The target is a DUF3887 domain-containing protein from Thermaceae, with this sequence: MEKLKALGLALLLLAGGAWAQSLVEVTAVAAIASSLDPAVRLPSGSYKARTPEPLLQRFPEAREYALEAFAAKGIASRLHAAFVQQVLTAFAAAGYFVESQEEKVVEGEVRTKYLLKDSLGRPALLLVVRKGEELVYGFGKRR

The starting design is a three-helix minibinder of 79 residues: NEDDFESEDEMIREADRLFLQAQRRLRRLMASADGASRREIIRVVVKMKRGSQALAEAADDEEIKEVIRLYRRLLRAIQ

The two are predicted to dock like this:
């Protein structure tokens, strides 16, 4: 697996994923905080997606929200559960707590919707899509 | 308190279940009009941060079980 350790990352970055279809396109600059709420400090390995549209296609109800999307980079699939806990903890530190969650599996994609509430009871969303080694998440803040 | 797990996936799912249960209890504390709850919420969030980081760094089954035990203690402390 030397090709996967050294070459696989380079191919994904340089070749634009010619052999694998990415869920989202991301910026080259790590995302440190949410633009929708800067109190949300994102876990290491988070990169802002260029558009939230792939999440809107998977979660049409999120069209009622201002939506920001991110991808986790460099996080092996076996660590995705821990990464999602780190994301949820970042939201809890900013005052957003899970009220409920719903998970569906569609064509090899694990899609999870977390309904969040802030301290005033206002709804927000955390959306997570996992497919193979890819993890994409989105923050929906009610308008 | 169940210590008999058949797989790593089962342990991860239990850690997730306990984590989400603690989140829901935090949401209930946040809904309280009690200002003293704010300090308790901060303490719980700090422990969730420790737990999620420990889970990400866990090298074997025993380290995952330690995270599960941490979340169980956390839940007992929140009431």
């Amino acid at each position: 697996m030397e090709k996967l350790k050294a070459l696989g990352l380079a191919l994904l970055l340089l070749a634009g994923g010619a052999w694998a279809q990415s869920l989202v396109e991301v910026t080259a600059v790590a995302a440190i905080a949410s633009s929708l709420d800067p109190a949300v400090r994102l876990p290491s390995g988070s990169y802002k997606a260029r558009t939230p549209e792939p999440l809107l296609q998977r979660f049409p109800e999120a069209r009622e929200y201002a939506l920001e999307a991110f991808a986790a980079k460099g996080i092996a699939s076996r660590l995705h559960a821990a990464f999602v806990q780190q994301v949820l903890t970042a939201f809890a530190a900013a005052g957003y707590f899970v009220e409920s969650q719903e998970e569906k599996v569609v064509e090899g994609e694990v899609r999870t919707k977390y309904l969040l509430k802030d301290s005033l009871g206002r709804p927000a969303l955390l959306l997570v899509v996992r497919k193979g080694e890819e993890l994409v998440y989105g923050f929906g803040k009610r308008r | 308190n169940e210590d008999d797990f058949e797989s790593e996936d089962e342990m991860i799912r239990e850690a997730d279940r306990l984590f989400l249960q603690a989140q829901r209890r935090l949401r209930r504390l946040m809904a309280s009009a009690d200002g003293a709850s704010r300090r308790e919420i901060i303490r719980v969030v700090v422990k969730m941060k420790r737990g999620s980081q420990a889970l990400a760094e866990a090298a074997d089954d025993e380290e995952i079980k330690e995270v599960i035990r941490l979340y169980r203690r956390l839940l007992r402390a929140i009431q």

The site spans a target helix, which presents A82, Q85, Q86, L88, T89, A92 and A93, and neighboring strands bearing F97, V98, E99, Q101 and Y114. Below, residues numbered 75 or higher are the target's, and the rest are the binder's. All structures and binding effects come from evaluating computed models, with nothing measured. Each candidate is compared with the parent sequence, the best design up to that point.

## Candidate 1

What happens when the binder takes on A15K, D16N, R24G and M48D?

The predicted effect is strongly negative, and no reliable complex emerges. In the parent, R24 hydrogen-bonds to target Q101, A15 and D16 graze Q85, and M48 grazes T89. Glycine may weaken helix 1, and aspartate may fit poorly in place of a hydrophobic methionine, but their effects cannot be separated.

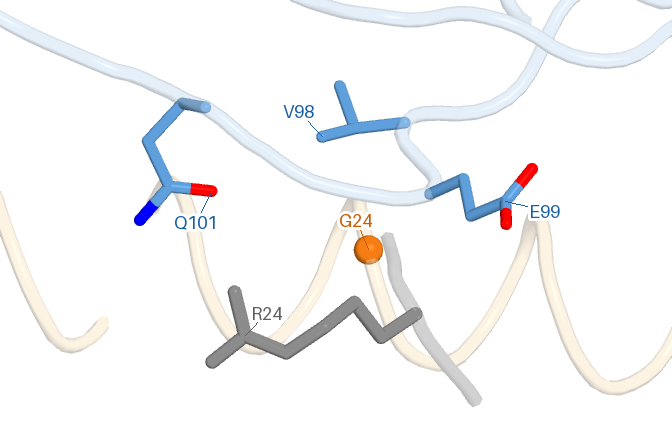
R24G, overlaid on the parent's pose, with the old side chain gray, the new residue orange and target V98, E99 and Q101 blue. These views use one predicted model apiece and draw its polar contacts as dashes; the text goes by what most predictions agree on, which may be fewer bonds.

## Candidate 2

How does helix 2 respond to K49Q, S52I and A56N?

The predicted effect is large and negative, leaving the binder's placement uncertain. K49 had rested against target T89, S52 against Q85 and Q86, and A56 lightly against L79, A82 and Q86. A branched isoleucine might crowd the target helix where serine fits.

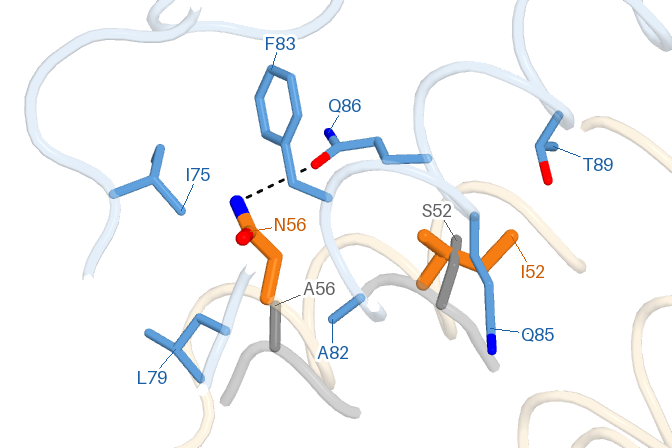
S52I and A56N opposite target L79, A82, Q85 and Q86.

## Candidate 3

What do R28K and A59E do?

Their predicted effect is neutral, so the parent stays. Neither position makes a lasting target contact before or after. Binder E8 gains a salt bridge to target R78, without evident benefit.

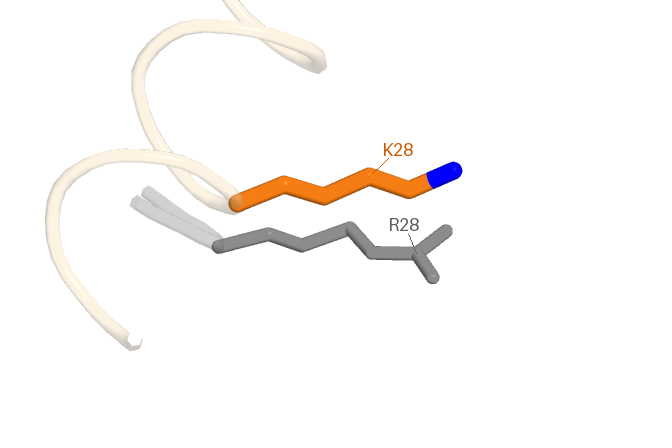
R28K, with no target residue near enough to draw.

## Candidate 4

What follows from combining R27Y, M30I, V45E and S52H?

A strongly negative effect is predicted, with no dependable binding mode. In the parent, R27 and M30 lie against target F97, V45 against A92 and A93, and S52 against Q85 and Q86. Glutamate facing two alanines would lack a charge partner, and histidine may be too large at 52.

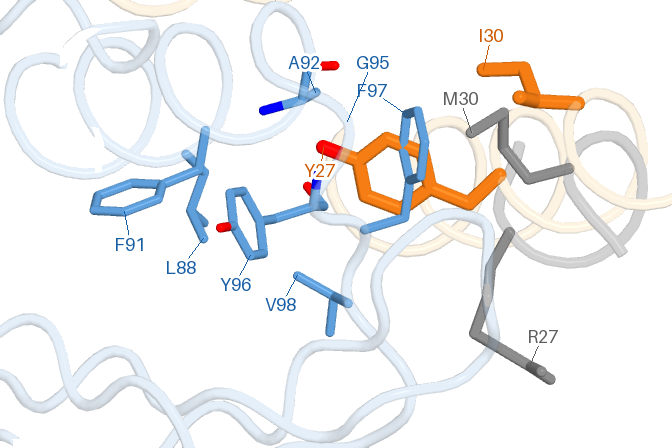
R27Y and M30I overlaid on the parent's pose near target A92, F97 and V98.

## Candidate 5

How do two arginines, L20R and Y71R, fare?

The predicted effect is sharply negative, and the binder cannot be placed with confidence. L20 had contacted target V98, Q101 and Y114, while Y71 lay against Q85 and hydrogen-bonded to it. Flexible, charged side chains probably replace that leucine and aromatic ring poorly.

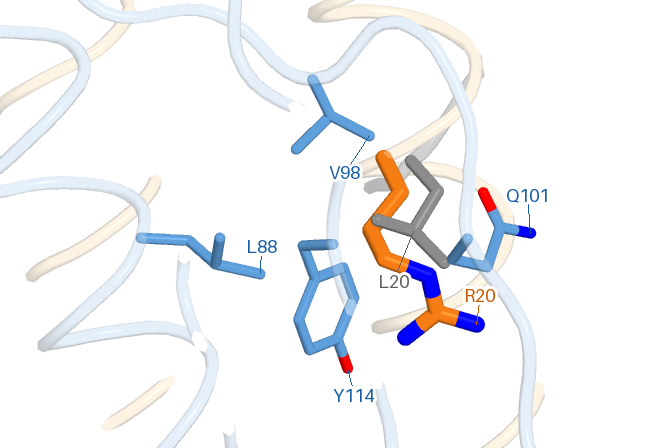
L20R overlaid on the parent's pose beside target L88, V98, Q101 and Y114.

## Candidate 6

What comes of R27S, I42Y and K49H?

The predicted effect is positive, and this becomes the parent sequence. Y42 reaches target A93, where I42 had no stable contact, and H49 adds a hydrogen bond to the existing T89 contact. S27 keeps F97 but gives up E99 and K117. Elsewhere, F19 gains T89 and V45 gains F97. Broader coverage of the target helix may explain the gain, though no single substitution can claim it.

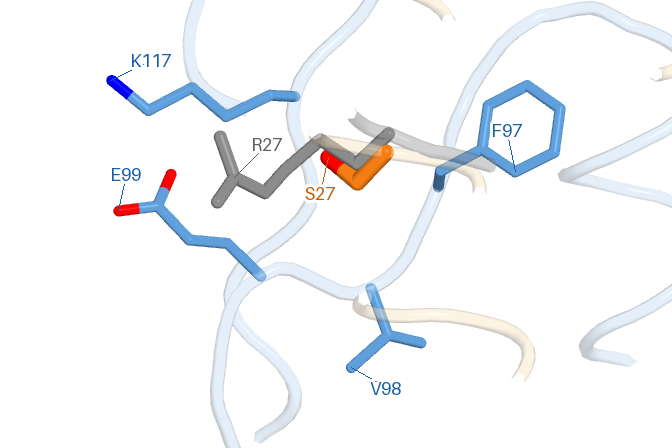
R27S beside target F97, V98, E99 and K117.

## Candidate 7

Where do F19Y, R24Y, Q53V and Y71H lead?

They have a strongly negative predicted effect and yield no trustworthy pose. The parent's F19 covers target Q85, L88 and T89, Y71 hydrogen-bonds to Q85, R24 meets E99 and Q101, and Q53 skims Q86. Altering both rings around Q85 may disturb a close fit, even though both remain aromatic.

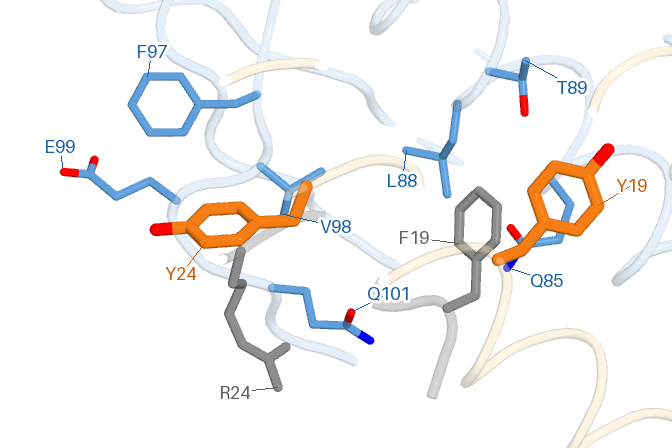
F19Y and R24Y with target Q85, L88, T89, E99 and Q101.

## Candidate 8

What is the effect of S52L with A58Y?

It is predicted to be heavily negative, with the docking unresolved. A58 sits in a loop without a persistent target contact, whereas S52 directly faces Q85 and Q86. As with isoleucine and histidine, bulk at 52 is the suspect, although it is never tested alone.

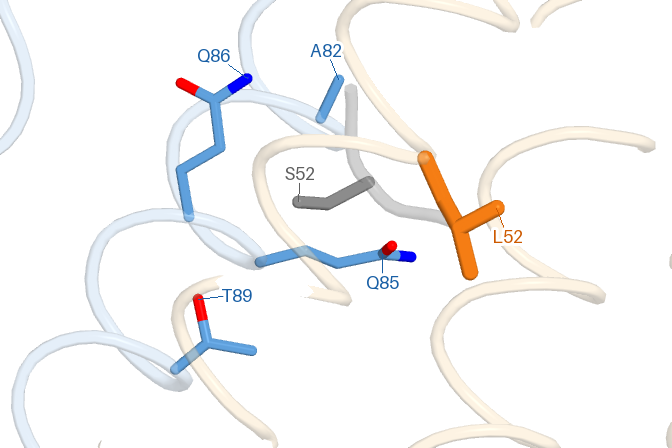
S52L overlaid on the parent's pose against target A82, Q85, Q86 and T89.

## Candidate 9

How does the design respond to F19A, R24Q and Q53D?

The predicted effect is strongly negative, and no convincing complex forms. Alanine removes the ring that covered target Q85, L88 and T89, plausibly leaving a gap. Replacing R24 beside Q101 and putting a charge near Q86 could also contribute.

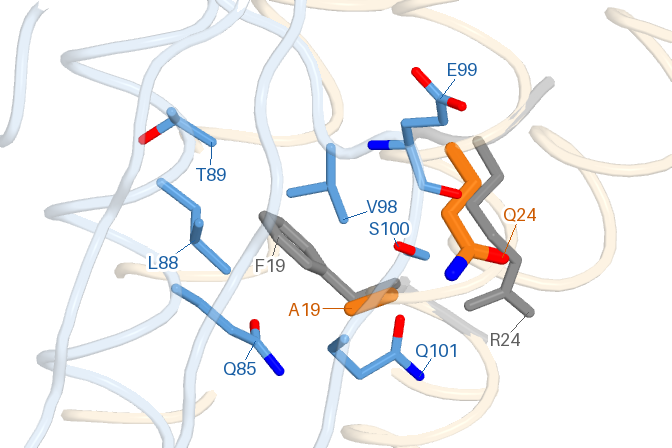
F19A and R24Q overlaid on the parent's pose near target Q85, L88, T89 and Q101.

## Candidate 10

What if F19A comes with R24V, R38E and S52A?

Again the prediction is a large negative effect with no settled pose. R38 had no regular target contact, while R24 met E99 and Q101, and S52 met Q85 and Q86. Losing F19 is a plausible cause shared with candidate 9, so this says little about whether alanine could serve at 52.

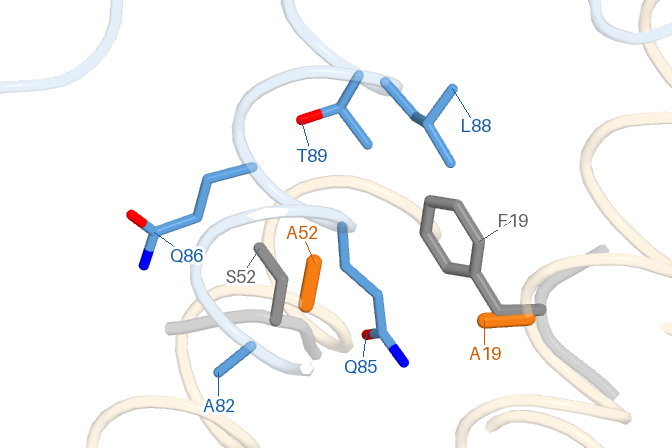
S52A and F19A overlaid on the parent's pose along target Q85, Q86, L88 and T89.

## Candidate 11

What do A22V and S27G bring to helix 1?

They bring a positive predicted effect, and both enter the parent sequence. Position 22 stays clear of the target, and G27 only brushes F97, which serine had packed against. R24 gains contact with target V98. A subtle shift of the helix is possible, but the contacts do not clearly explain the improvement.

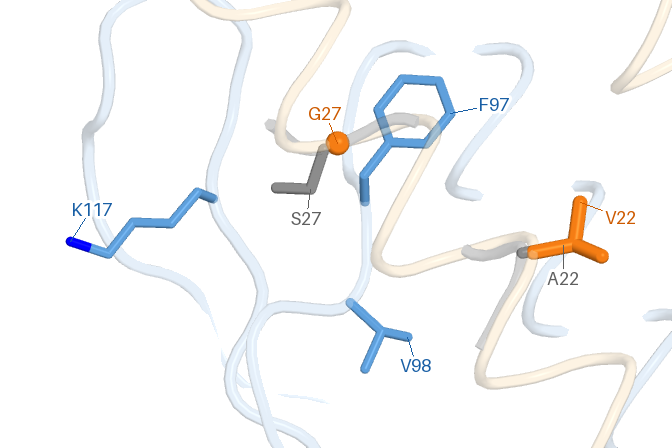
S27G and A22V with target F97, V98 and K117.

## Candidate 12

How do Q23H, L26M, M48N and H49Q play out?

The predicted effect is negative by a wide margin. H23 touches target L88 and V98 but lacks glutamine's hydrogen bond to the V98 backbone. M26 still meets F97, Q49 still meets T89, and N48 grazes T89 as methionine did. Elsewhere, L20 loses V98 and Y42 loses A93. These modest changes hardly account for the drop; a polar residue at 48 might also unsettle the binder's own packing.

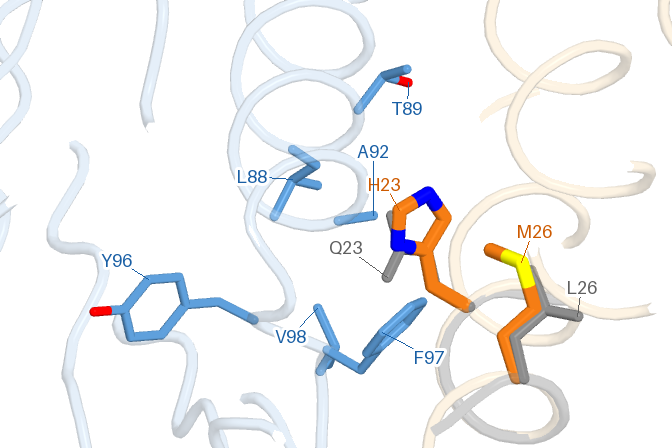
Q23H and L26M near target L88, F97 and V98.

## Candidate 13

What results from G27W, V45W and Y71N?

The predicted effect is strongly negative, with no reliable placement. V45 had nestled against target A92, A93 and F97, and G27 lay at the edge of F97. Two tryptophans may overfill that region, while asparagine at 71 may be too short to reach Q85.

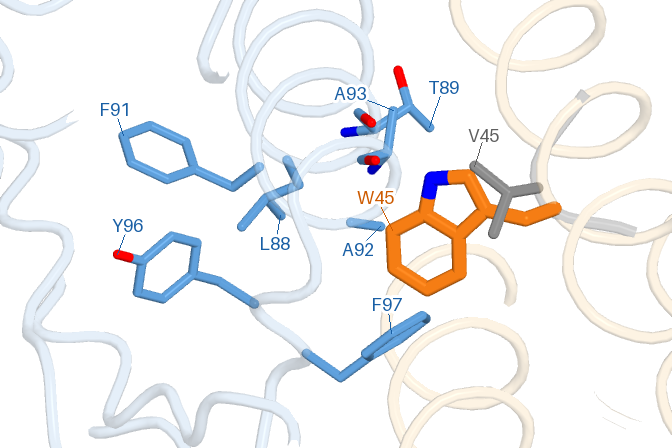
V45W overlaid on the parent's pose beside target A92, A93 and F97.

## Candidate 14

What changes with I12V, G27R and H49K?

The predicted effect is about neutral, and the parent is retained. Where glycine only brushed target F97, R27 contacts F97, V98, E99 and K117 and forms a salt bridge with E99. K49 keeps T89, and V12 keeps a faint contact with A81 but not R78. The cost of ordering and desolvating arginine may offset its added contacts.

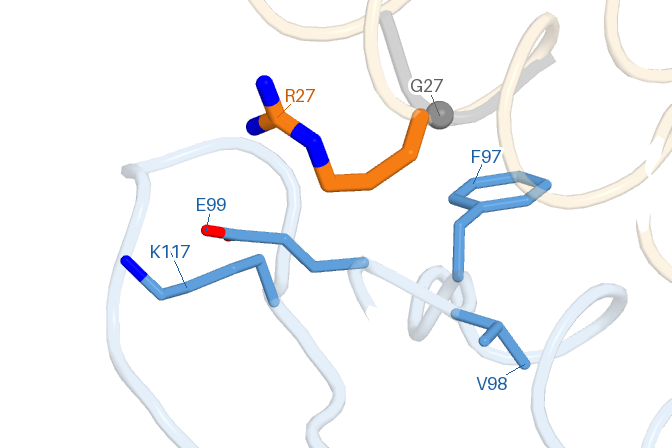
G27R beside target F97, V98, E99 and K117.

## Candidate 15

How do D16A, H49V, L55H and A56I compare with the parent?

Their predicted effect is steeply negative, and the complex is poorly defined. All four positions faced the target helix: D16 near A81 and Q85, H49 on T89, L55 on A82, and A56 near L79, A82 and Q86. Added polarity at 55 or bulk at 56 could prevent a close approach to A82.

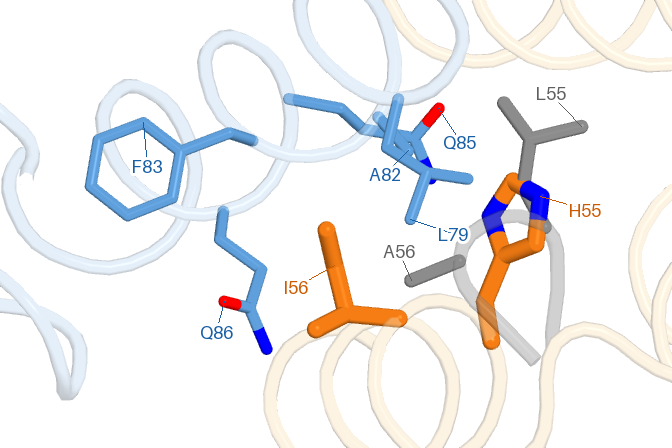
A56I and L55H opposite target L79, A82 and Q86.

## Candidate 16

What happens with L18V, Q23L, R24L and S32N?

A positive effect is predicted, and all four join the parent sequence. L23 trades glutamine's contact and backbone hydrogen bond with target V98 for packing against L88. L24 keeps V98 and E99 but drops the hydrogen bond to Q101. Positions 18 and 32 remain off the interface.

Meanwhile, Y42 gains F97, V45 gains T89 and H49 gains Q86, although L20 loses V98 and Y114. Leucines plausibly suit the nonpolar surface of L88 and V98, and the two lost hydrogen bonds appear dispensable here.

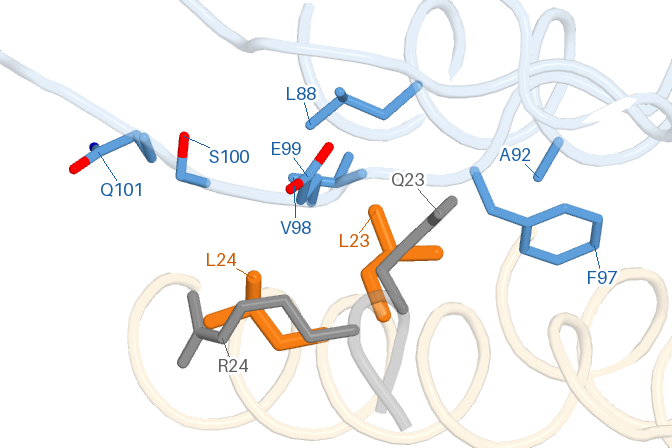
Q23L and R24L with target L88, V98, E99 and Q101.

## Candidate 17

What do A15L, F19Y and L23A produce?

The predicted effect is negative. Y19 adds hydrogen bonds to target T89 and the backbone of Q85 and T89, but no longer packs against T89. A23 touches V98 instead of L88, and position 15 still only grazes Q85. L55 gains A81, yet D16 loses a hydrogen bond to Q85, V45 loses T89 and H49 loses Q86. The new bonds apparently do not repay these losses.

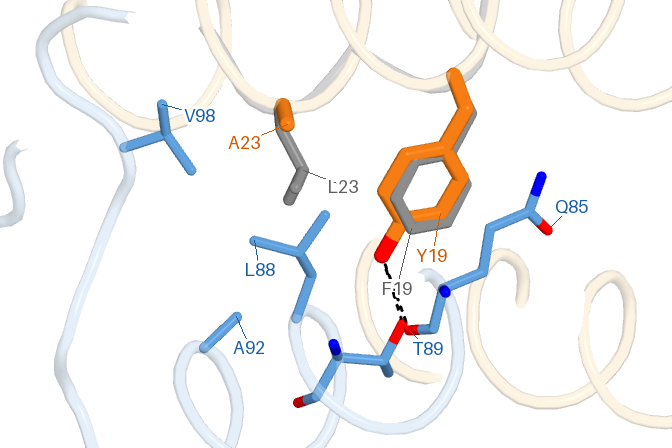
F19Y and L23A near target Q85, L88, T89 and V98.

## Candidate 18

How does H49K fare alongside E63Q?

The predicted effect is essentially neutral, and neither is kept. K49 only skims target T89, giving up histidine's hydrogen bond there and its Q86 contact, and V45 also loses T89. Position 63 stays out of contact. Together with candidate 14, this suggests that histidine's extra contacts are not essential.

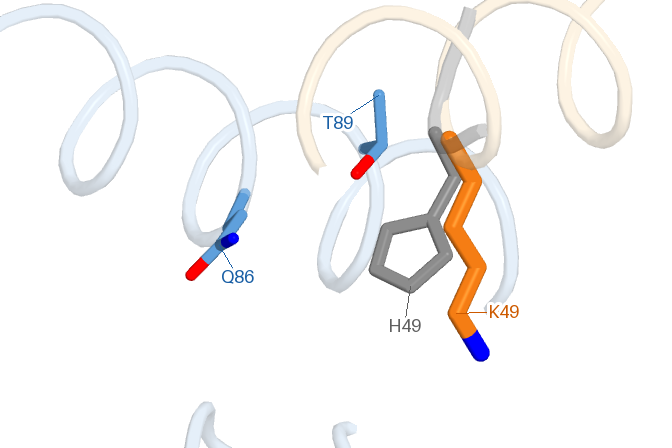
H49K beside target Q86 and T89.

## What the target wants

Candidate 16 is the best design overall, with predicted binding far better than the start. It carries L18V, A22V, Q23L, R24L, R27G, S32N, I42Y and K49H: NEDDFESEDEMIREADRVFLQVLLRLGRLMANADGASRREIYRVVVKMHRGSQALAEAADDEEIKEVIRLYRRLLRAIQ

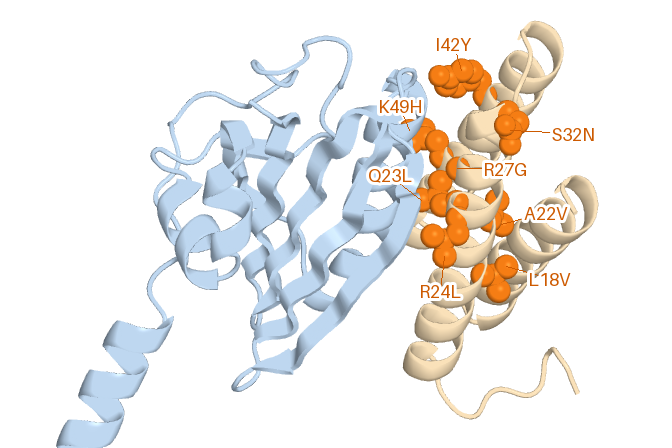
The final complex, with the target pale blue, the binder pale orange and side chains that differ from the start as orange spheres.

The predictions favor a largely hydrophobic binder face with a few polar contacts. F19 covers target Q85, L88 and T89, while leucines at 20, 23 and 24 meet Q101, L88 and V98, respectively. L26, M30, I41, Y42 and V45 surround target F97, with the compact V45 also fitting against A92 and A93. Along the target helix, D16 and Y71 hydrogen-bond to Q85, a small S52 sits by Q85 and Q86, and L55 covers A82. Position 49 accepts histidine or lysine, and position 27 accepts residues as different as glycine and arginine.

Because substitutions always come in groups, the cautions are inferences. The predictions disfavor replacing F19 or Y71, enlarging S52 or A56, putting charge or great bulk at 45, and making 48 or 55 polar. They tend to favor a close fit across the target helix and F97 over extra hydrogen bonds or salt bridges.